# Replacements in a minibinder against ferrous iron transport protein A

Target, ferrous iron transport protein A: MSFLQGTAEDAIDATSTVNQVGMRVPLMQVQRGETVRVVKIGGRDATRRHLTELGFVPDAAVTVVTESNGNLICEVKGVRIGLDTELAKRITVIV

Starting minibinder: SDDDDDDDDDDDDDDVEVLLDNWEDGSVNELLKEAKGKKLSPENRRILYAYYDEIDKKMDEVKAKGEFTPEDQKILDALFEKMLAAFLAIVSQ

Computed backbone of the complex, before any changes:
């Protein structure tokens, strides 16, 4: 069985950035243009439910599109979401 | 949930999460907001993120045990003081 030809190249491509990821930060710390992964959602149950409904679930990729006065515009699964500081501080990501 | 023995329970029976949120808001989150305004180098941001990572893992341990004791606060405060000292050293360079 030799089904391995197409997959080996894909598996290697991510290693060059692994050393810089794996530390937790609040989403509000992520720089414009960076893509990170969600670790957890903190806050009260209503806040967690709201953020989950917006697409902030563990392992989701989030890109910070821009920020202004502590508010973020993020892209999650191709959808742009505006977050104020009160919400963004409850999203913990890995960089 | 139809029984009435928890009708006057508050959603804050998990007060540890509220206490941790309040501690974080008054300490680490204020520092990180100020740090973001400084536009630190990627390496200096990584230094601060390492301290946040330790703090967040400790907060997870406190949350998992279900209580936030004065001893836990001492530990978190000490970690925050190290983070603050690192931040002040970075911005004074």
């Amino acid at each position: 069985m030799s089904f391995l030809q197409g997959t080996a190249e894909d598996a290697i491509d991510a290693t060059s950035t692994v050393n810089q990821v794996g530390m937790r930060v609040p989403l509000m710390q992520v720089q414009r243009g960076e893509t990170v992964r969600v670790v957890k959602i903190g806050g009260r149950d209503a806040t967690r439910r709201h953020l989950t409904e917006l697409g902030f679930v563990p392992d989701a990729a989030v890109t910070v599109v821009t920020e202004s006065n502590g508010n973020l515009i993020c892209e999650v699964k191709g959808v742009r979401i505006g977050l104020d500081t009160e919400l963004a501080k409850r999203i913990t990501v890995i960089v | 949930s139809d029984d009435d023995d928890d009708d006057d329970d508050d959603d804050d029976d998990d007060d540890v999460e509220v206490l941790l949120d309040n501690w974080e808001d008054g300490s680490v989150n204020e520092l990180l907001k100020e740090a973001k305004g400084k536009k630190l180098s990627p390496e200096n941001r990584r230094i601060l993120y390492a301290y946040y990572d330790e703090i967040d893992k400790k907060m997870d341990e406190v949350k998992a045990k279900g209580e936030f004791t004065p001893e836990d606060q001492k530990i978190l405060d000490a970690l925050f003081e190290k983070m603050l000292a690192a931040f002040l050293a970075i911005v004074s360079q």

All the structures and outcomes here are computational predictions, untested by experiment.

## Mutant 1

With Asn29His + Leu32Arg + Ala50Glu + Tyr52His, the binder's predicted affinity fell sharply. In the starting design, binder Leu32 had rested against target Pro26 and Gln29, and binder Tyr52 against target Arg24, Val25 and Pro26. The mutant could not be placed reliably, perhaps because that largely nonpolar patch had lost its partners. The starting design remained the template, the best design so far and the parent of the next mutant.

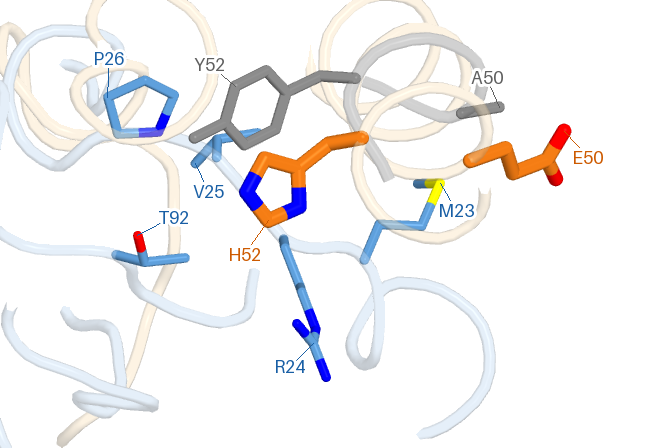
Tyr52His and Ala50Glu overlaid on the template's pose, with old side chains gray, new ones orange, and target Met23, Arg24, Val25 and Pro26 blue. In every panel, a dashed line is a polar contact in that particular model; the discussion ignores those that don't recur across predictions.

## Mutant 2

The complex bearing Lys33Glu + Tyr52Thr was predicted to be far looser than the template's. Binder Lys33 had only grazed target Gln29, so the likelier cause was threonine, too short to cover target Arg24 through Pro26 as the ring had. No dependable binding mode emerged to confirm this.

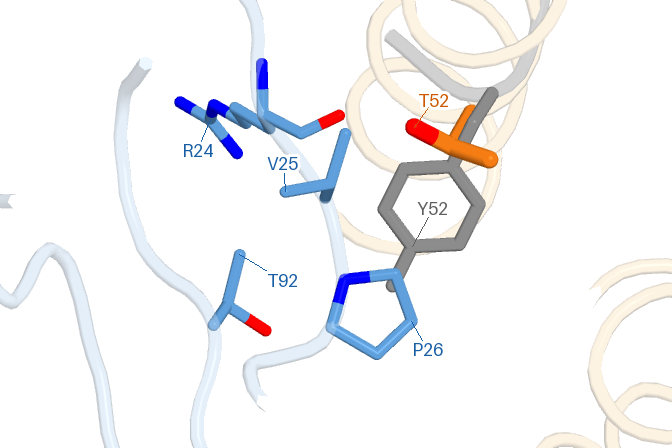
Tyr52Thr overlaid on the template's pose, beside target Arg24, Val25 and Pro26.

## Mutant 3

When Asp25Gly + Leu32Ser + Tyr52Leu + Asp53Glu was introduced, the modelled complex was much weaker, and its geometry uncertain. Binder Asp25 had formed salt bridges with target Lys89 and Arg90, and binder Asp53 had hydrogen-bonded to the backbone of target Arg24. With the packing around target Pro26 also altered, no single replacement could be blamed.

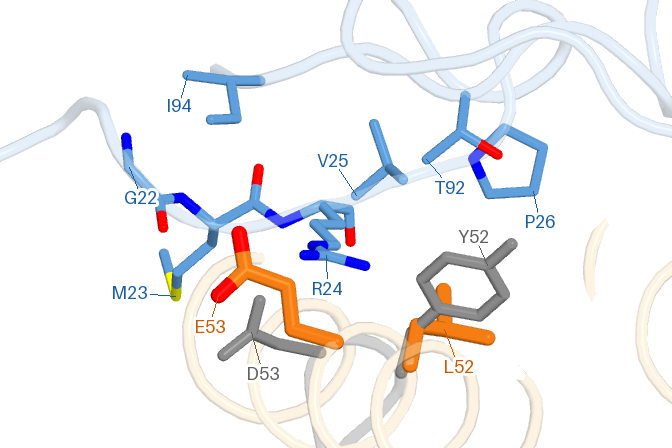
Tyr52Leu and Asp53Glu overlaid on the template's pose, beside target Met23 through Pro26.

## Mutant 4

Under Lys33Gln + Lys36Ser + Arg45Thr + Tyr49Val, computed affinity moved steeply downward, and no convincing pose remained. Binder Tyr49 had lain against target Met23, Val25, Gln29 and Val95, hydrogen-bonding to the Gln29 backbone. Binder Lys36 had engaged target Glu67 and the Met28 backbone. Valine and serine probably lacked the reach for either job.

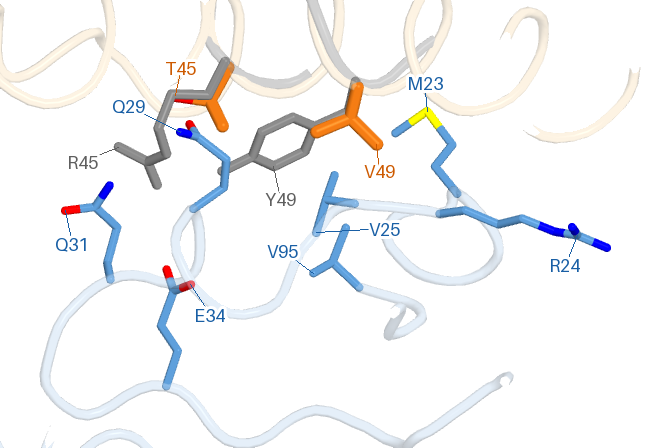
Tyr49Val and Arg45Thr overlaid on the template's pose, near target Met23, Val25, Gln29 and Gln31.

## Mutant 5

The binder carrying Asp12Leu + Asn29Asp underperformed the template in predicted binding. Binder Asn29 had only brushed target Pro26, Met28 and Lys89, whereas aspartate gained a salt bridge to that lysine. Binder position 12 made no lasting contact either way. The contacts did not explain the loss, though a charge beside nonpolar residues may have been costly.

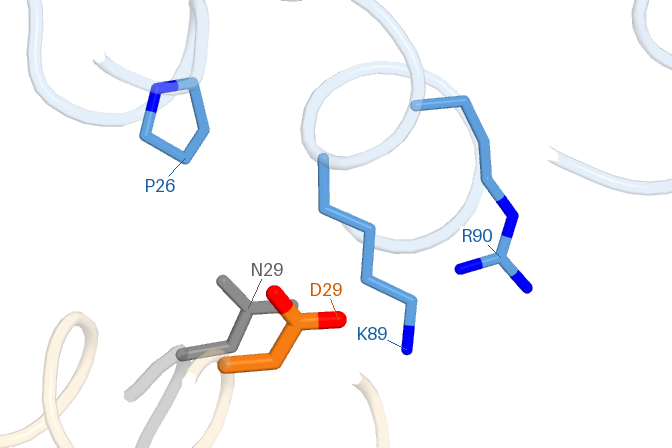
Asn29Asp with target Pro26, Lys89 and Arg90.

## Mutant 6

With Asp21Val + Arg46Met + Tyr52Leu + Lys63Arg, predicted affinity dropped heavily, leaving no trustworthy pose. Valine could not keep binder Asp21's salt bridge to target Arg90, and binder Arg46 had leaned on target Met23. Leucine again stood in for Tyr52, suggesting, without isolating the effect, that hydrophobicity alone was insufficient there.

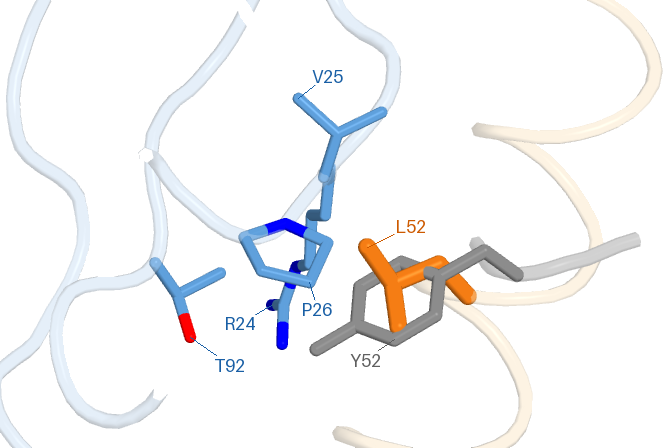
Tyr52Leu overlaid on the template's pose, beside target Arg24, Val25 and Pro26.

## Mutant 7

The complex bearing Tyr49Asn + Tyr52Trp + Lys57Leu + Asp60Glu was expected to be much looser than the template's, and its arrangement was unresolved. Asparagine probably left target Met23 and Val25 uncovered, while tryptophan may have crowded the neighbouring surface. Lengthening binder Asp60 could also have disturbed its salt bridges to target Arg24 and Lys40.

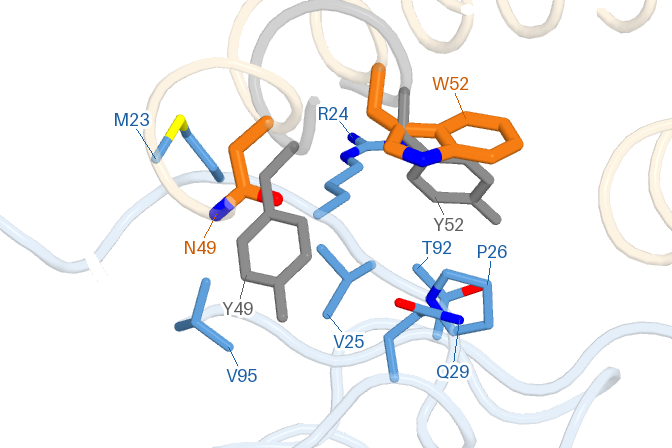
Tyr49Asn and Tyr52Trp overlaid on the template's pose, near target Met23 through Pro26 and Gln29.

## Mutant 8

When Leu32Glu + Tyr49Phe was introduced, the predicted complex was far weaker, with no settled orientation. Phenylalanine kept the ring but lacked the hydroxyl that had bonded to the backbone of target Gln29. Glutamate put a charge where leucine had met target Pro26. Either could have accounted for the loss.

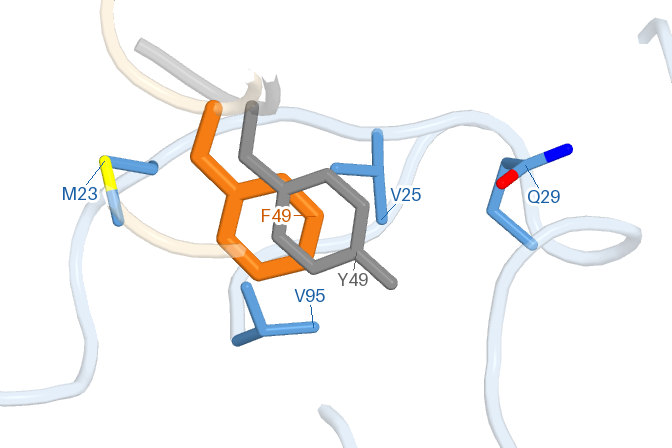
Tyr49Phe overlaid on the template's pose, beside target Met23, Val25, Gln29 and Val95.

## Mutant 9

Under Glu17Phe + Asp25Glu, modelled affinity moved downward. Binder position 17 traded a salt bridge with target Arg48 for packing against Gly43 and Arg44. Binder Glu25 still paired with target Lys89 but no longer with Arg90. Elsewhere, binder Tyr49 gained a hydrogen bond to target Gln29, while target Arg24 lost its backbone bond to binder Asp53 and its packing against binder Asp56. The losses apparently outweighed the gains.

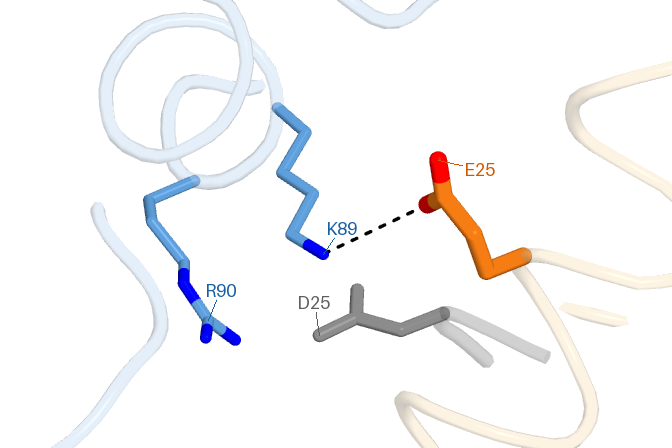
Asp25Glu with target Lys89 and Arg90.

## Mutant 10

The binder carrying Arg45His + Tyr52Lys + Asp56Glu + Lys57Gly fell far short of the template in predicted binding and could not be positioned with confidence. Lysine brought a positive charge to where the tyrosine had met target Arg24, plausibly causing repulsion. Glycine may also have destabilized the binder's second helix.

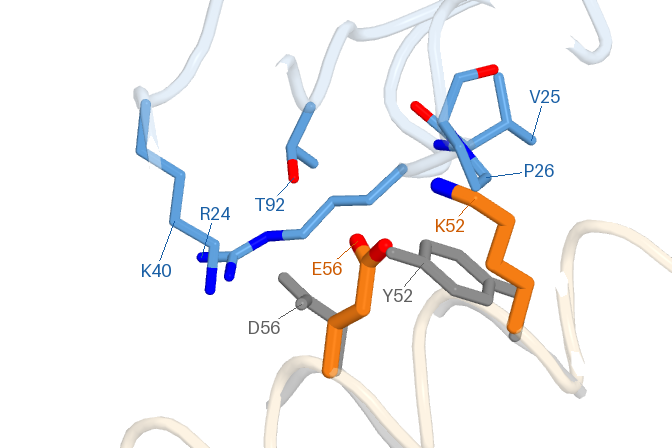
Tyr52Lys and Asp56Glu overlaid on the template's pose, near target Arg24, Pro26 and Lys40.

## Mutant 11

With Asp12Glu + Asp56Glu, predicted affinity fell. Binder position 12 still had no stable partner. Binder Asp56 had paired with target Arg24 and Lys40, but glutamate held only Lys40, and binder Asp53 lost its bond to the target Arg24 backbone. The longer side chain seemed a poor fit despite its unchanged charge.

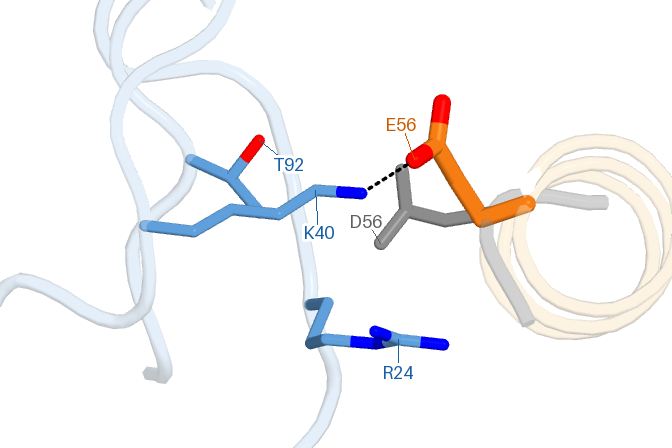
Asp56Glu with target Arg24, Lys40 and Thr92.

## Mutant 12

The complex bearing Asp21Ala + Asn29Leu + Asp56Ser + Val62Ile was predicted to be tighter than the template's. Binder Leu29 nestled against target Pro26, Met28 and Lys89, which asparagine had scarcely reached. Binder Ser56 made hydrogen bonds to target Arg24 and Lys40 in place of salt bridges. Binder Ala21 gave up the bridge to target Arg90, and binder Ile62 made no persistent contact.

Better nonpolar packing and a compact polar side chain plausibly drove the gain, though neither was tested alone. This mutant became the template, with all four replacements.

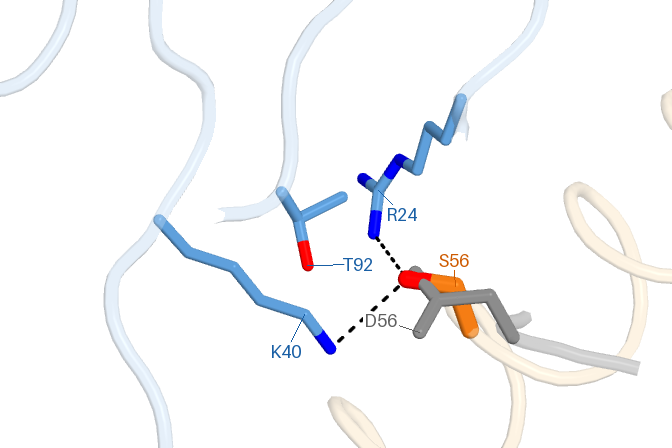
Asp56Ser with target Arg24, Lys40 and Thr92.

## Mutant 13

When Asp14Glu + Glu71Ala was introduced, the modelled complex was tighter. Neither position, in the binder's first and third helices respectively, touched the target consistently before or after, so the contacts offered no explanation. Both replacements joined the template.

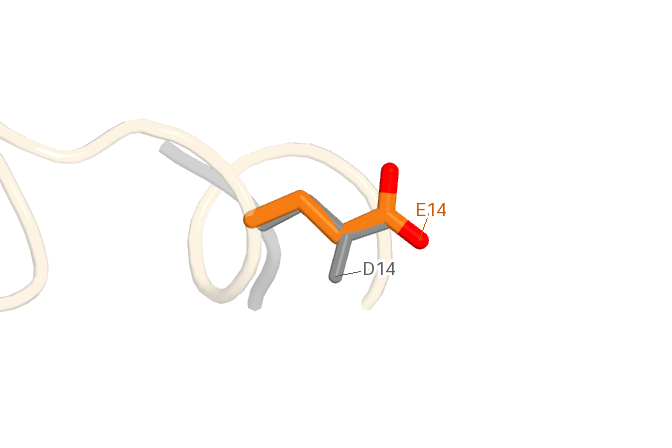
Asp14Glu, with no target residue close enough to be drawn.

## Mutant 14

Under Leu32Met + Lys36Leu + Tyr49His + Ala50Ile, computed affinity moved far downward, and the pose became unreliable. Leucine could supply neither binder Lys36's salt bridge to target Glu67 nor its hydrogen bond to the Met28 backbone. Histidine, smaller and more polar than tyrosine, probably covered target Met23 and Val25 less well.

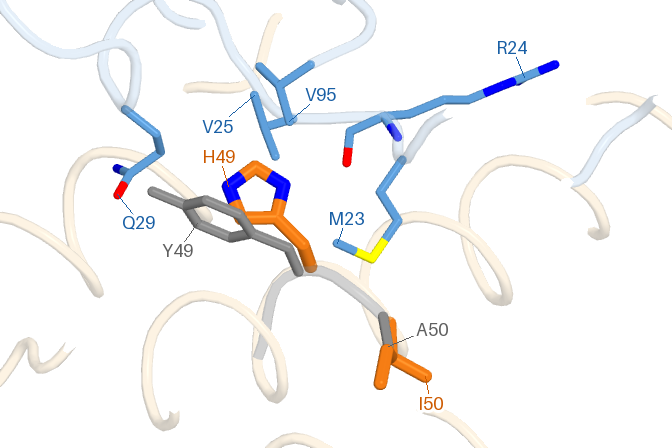
Tyr49His and Ala50Ile overlaid on the template's pose, near target Met23, Val25 and Gln29.

## Mutant 15

The binder carrying Asp25Tyr + Lys36Gln + Tyr49Gln + Tyr52Phe greatly underperformed the template in predicted binding, with no clear docking arrangement. It lacked the charges that had paired with target Lys89, Arg90 and Glu67, as well as the ring at binder position 49. Amid those losses, the conservative Tyr52Phe could not be judged separately.

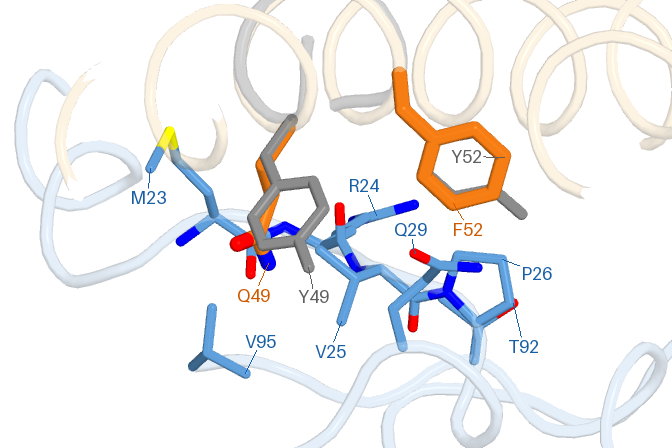
Tyr49Gln and Tyr52Phe overlaid on the template's pose, near target Met23 through Pro26 and Gln29.

## Mutant 16

With Glu17Lys + Asn22Glu + Lys57Arg + Lys63Glu, predicted affinity rose. Binder position 17 switched its salt bridge from target Arg48 to Asp45, while binder position 63, previously unengaged, took over the pairing with target Arg48. Binder Glu14 gained a hydrogen bond to the target Asp45 backbone, binder Arg57 settled against target Arg24, and binder Glu22 found no steady partner.

The new pairings apparently outweighed the like charges that binder Lys17 and Arg57 brought near target Arg48 and Arg24. All four replacements entered the template, their separate contributions unknown.

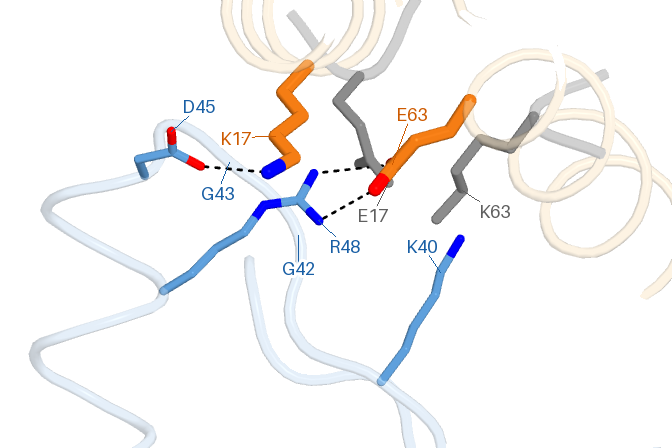
Glu17Lys and Lys63Glu with target Lys40, Asp45 and Arg48.

## Mutant 17

The complex bearing Glu22Leu + Leu32Ala + Arg46Tyr + Tyr52Ile was predicted to be far looser than the template's and had no well-defined pose. Binder Leu32 and Tyr52 had both covered target Pro26, the tyrosine now also hydrogen-bonding to target Thr92. Shrinking them seemed a likelier cause than replacing binder Arg46, which had only skimmed target Met23.

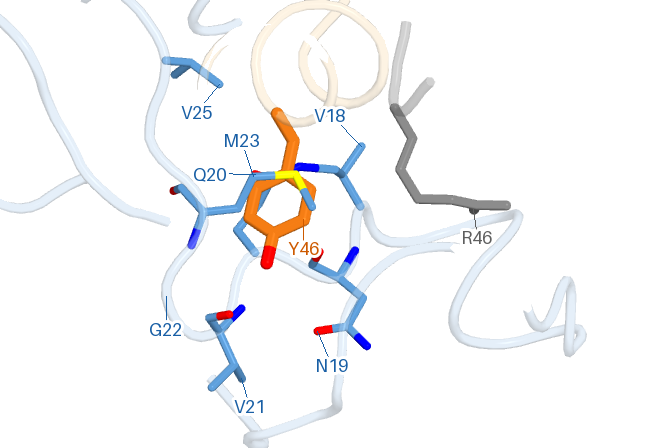
Arg46Tyr overlaid on the template's pose, near target Val18 through Met23.

## Mutant 18

When Ala21Ile + Glu22Met + Asp53Gln + Ser56Asn was introduced, the computed complex was much weaker, and the binder's placement doubtful. Binder Asp53 had held the backbone of target Arg24, and binder Ser56 had bonded to target Arg24 and Lys40. Larger amides may have disrupted that network, although added bulk near target Gly43 and Arg90 from Ala21Ile could have contributed.

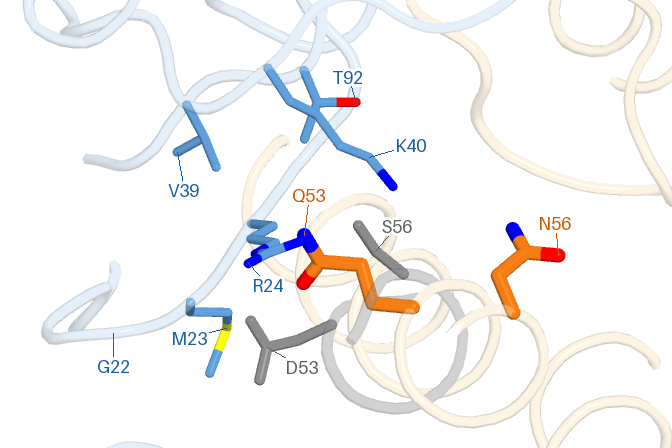
Ser56Asn and Asp53Gln overlaid on the template's pose, near target Met23, Arg24 and Lys40.

## The final design and what the target favored

Mutant 16 was the best design, predicted to bind far better than the start. It carried Asp14Glu + Glu17Lys + Asp21Ala + Asn22Glu + Asn29Leu + Asp56Ser + Lys57Arg + Val62Ile + Lys63Glu + Glu71Ala.

Final sequence: SDDDDDDDDDDDDEDVKVLLAEWEDGSVLELLKEAKGKKLSPENRRILYAYYDEISRKMDEIEAKGEFTPADQKILDALFEKMLAAFLAIVSQ

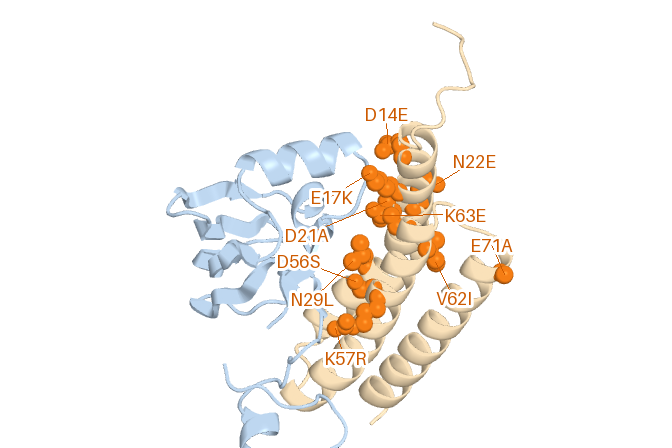
The final complex, with the target pale blue, the binder pale orange and side chains differing from the start as orange spheres.

The predictions favored aromatic and aliphatic cover over the target's Met23 to Gln29 stretch: tyrosines at binder positions 49 and 52, and leucines at 29 and 32. Every mutant that replaced either tyrosine or Leu32 fared far worse, though always alongside other replacements.

Around that centre, they favored short polar side chains, binder Asp53, Ser56 and Asp60, facing target Arg24 and Lys40. Complementary charges lined the rim: binder Glu24 and Asp25 toward the target's Lys89 and Arg90 patch, binder Lys36 toward target Glu67, and binder Lys17 and Glu63 toward target Asp45 and Arg48.

They argued against shrinking or charging the nonpolar centre, and against longer side chains at binder positions 25, 53 and 56, even of the same charge. Fit appeared to matter more than simply adding a salt bridge.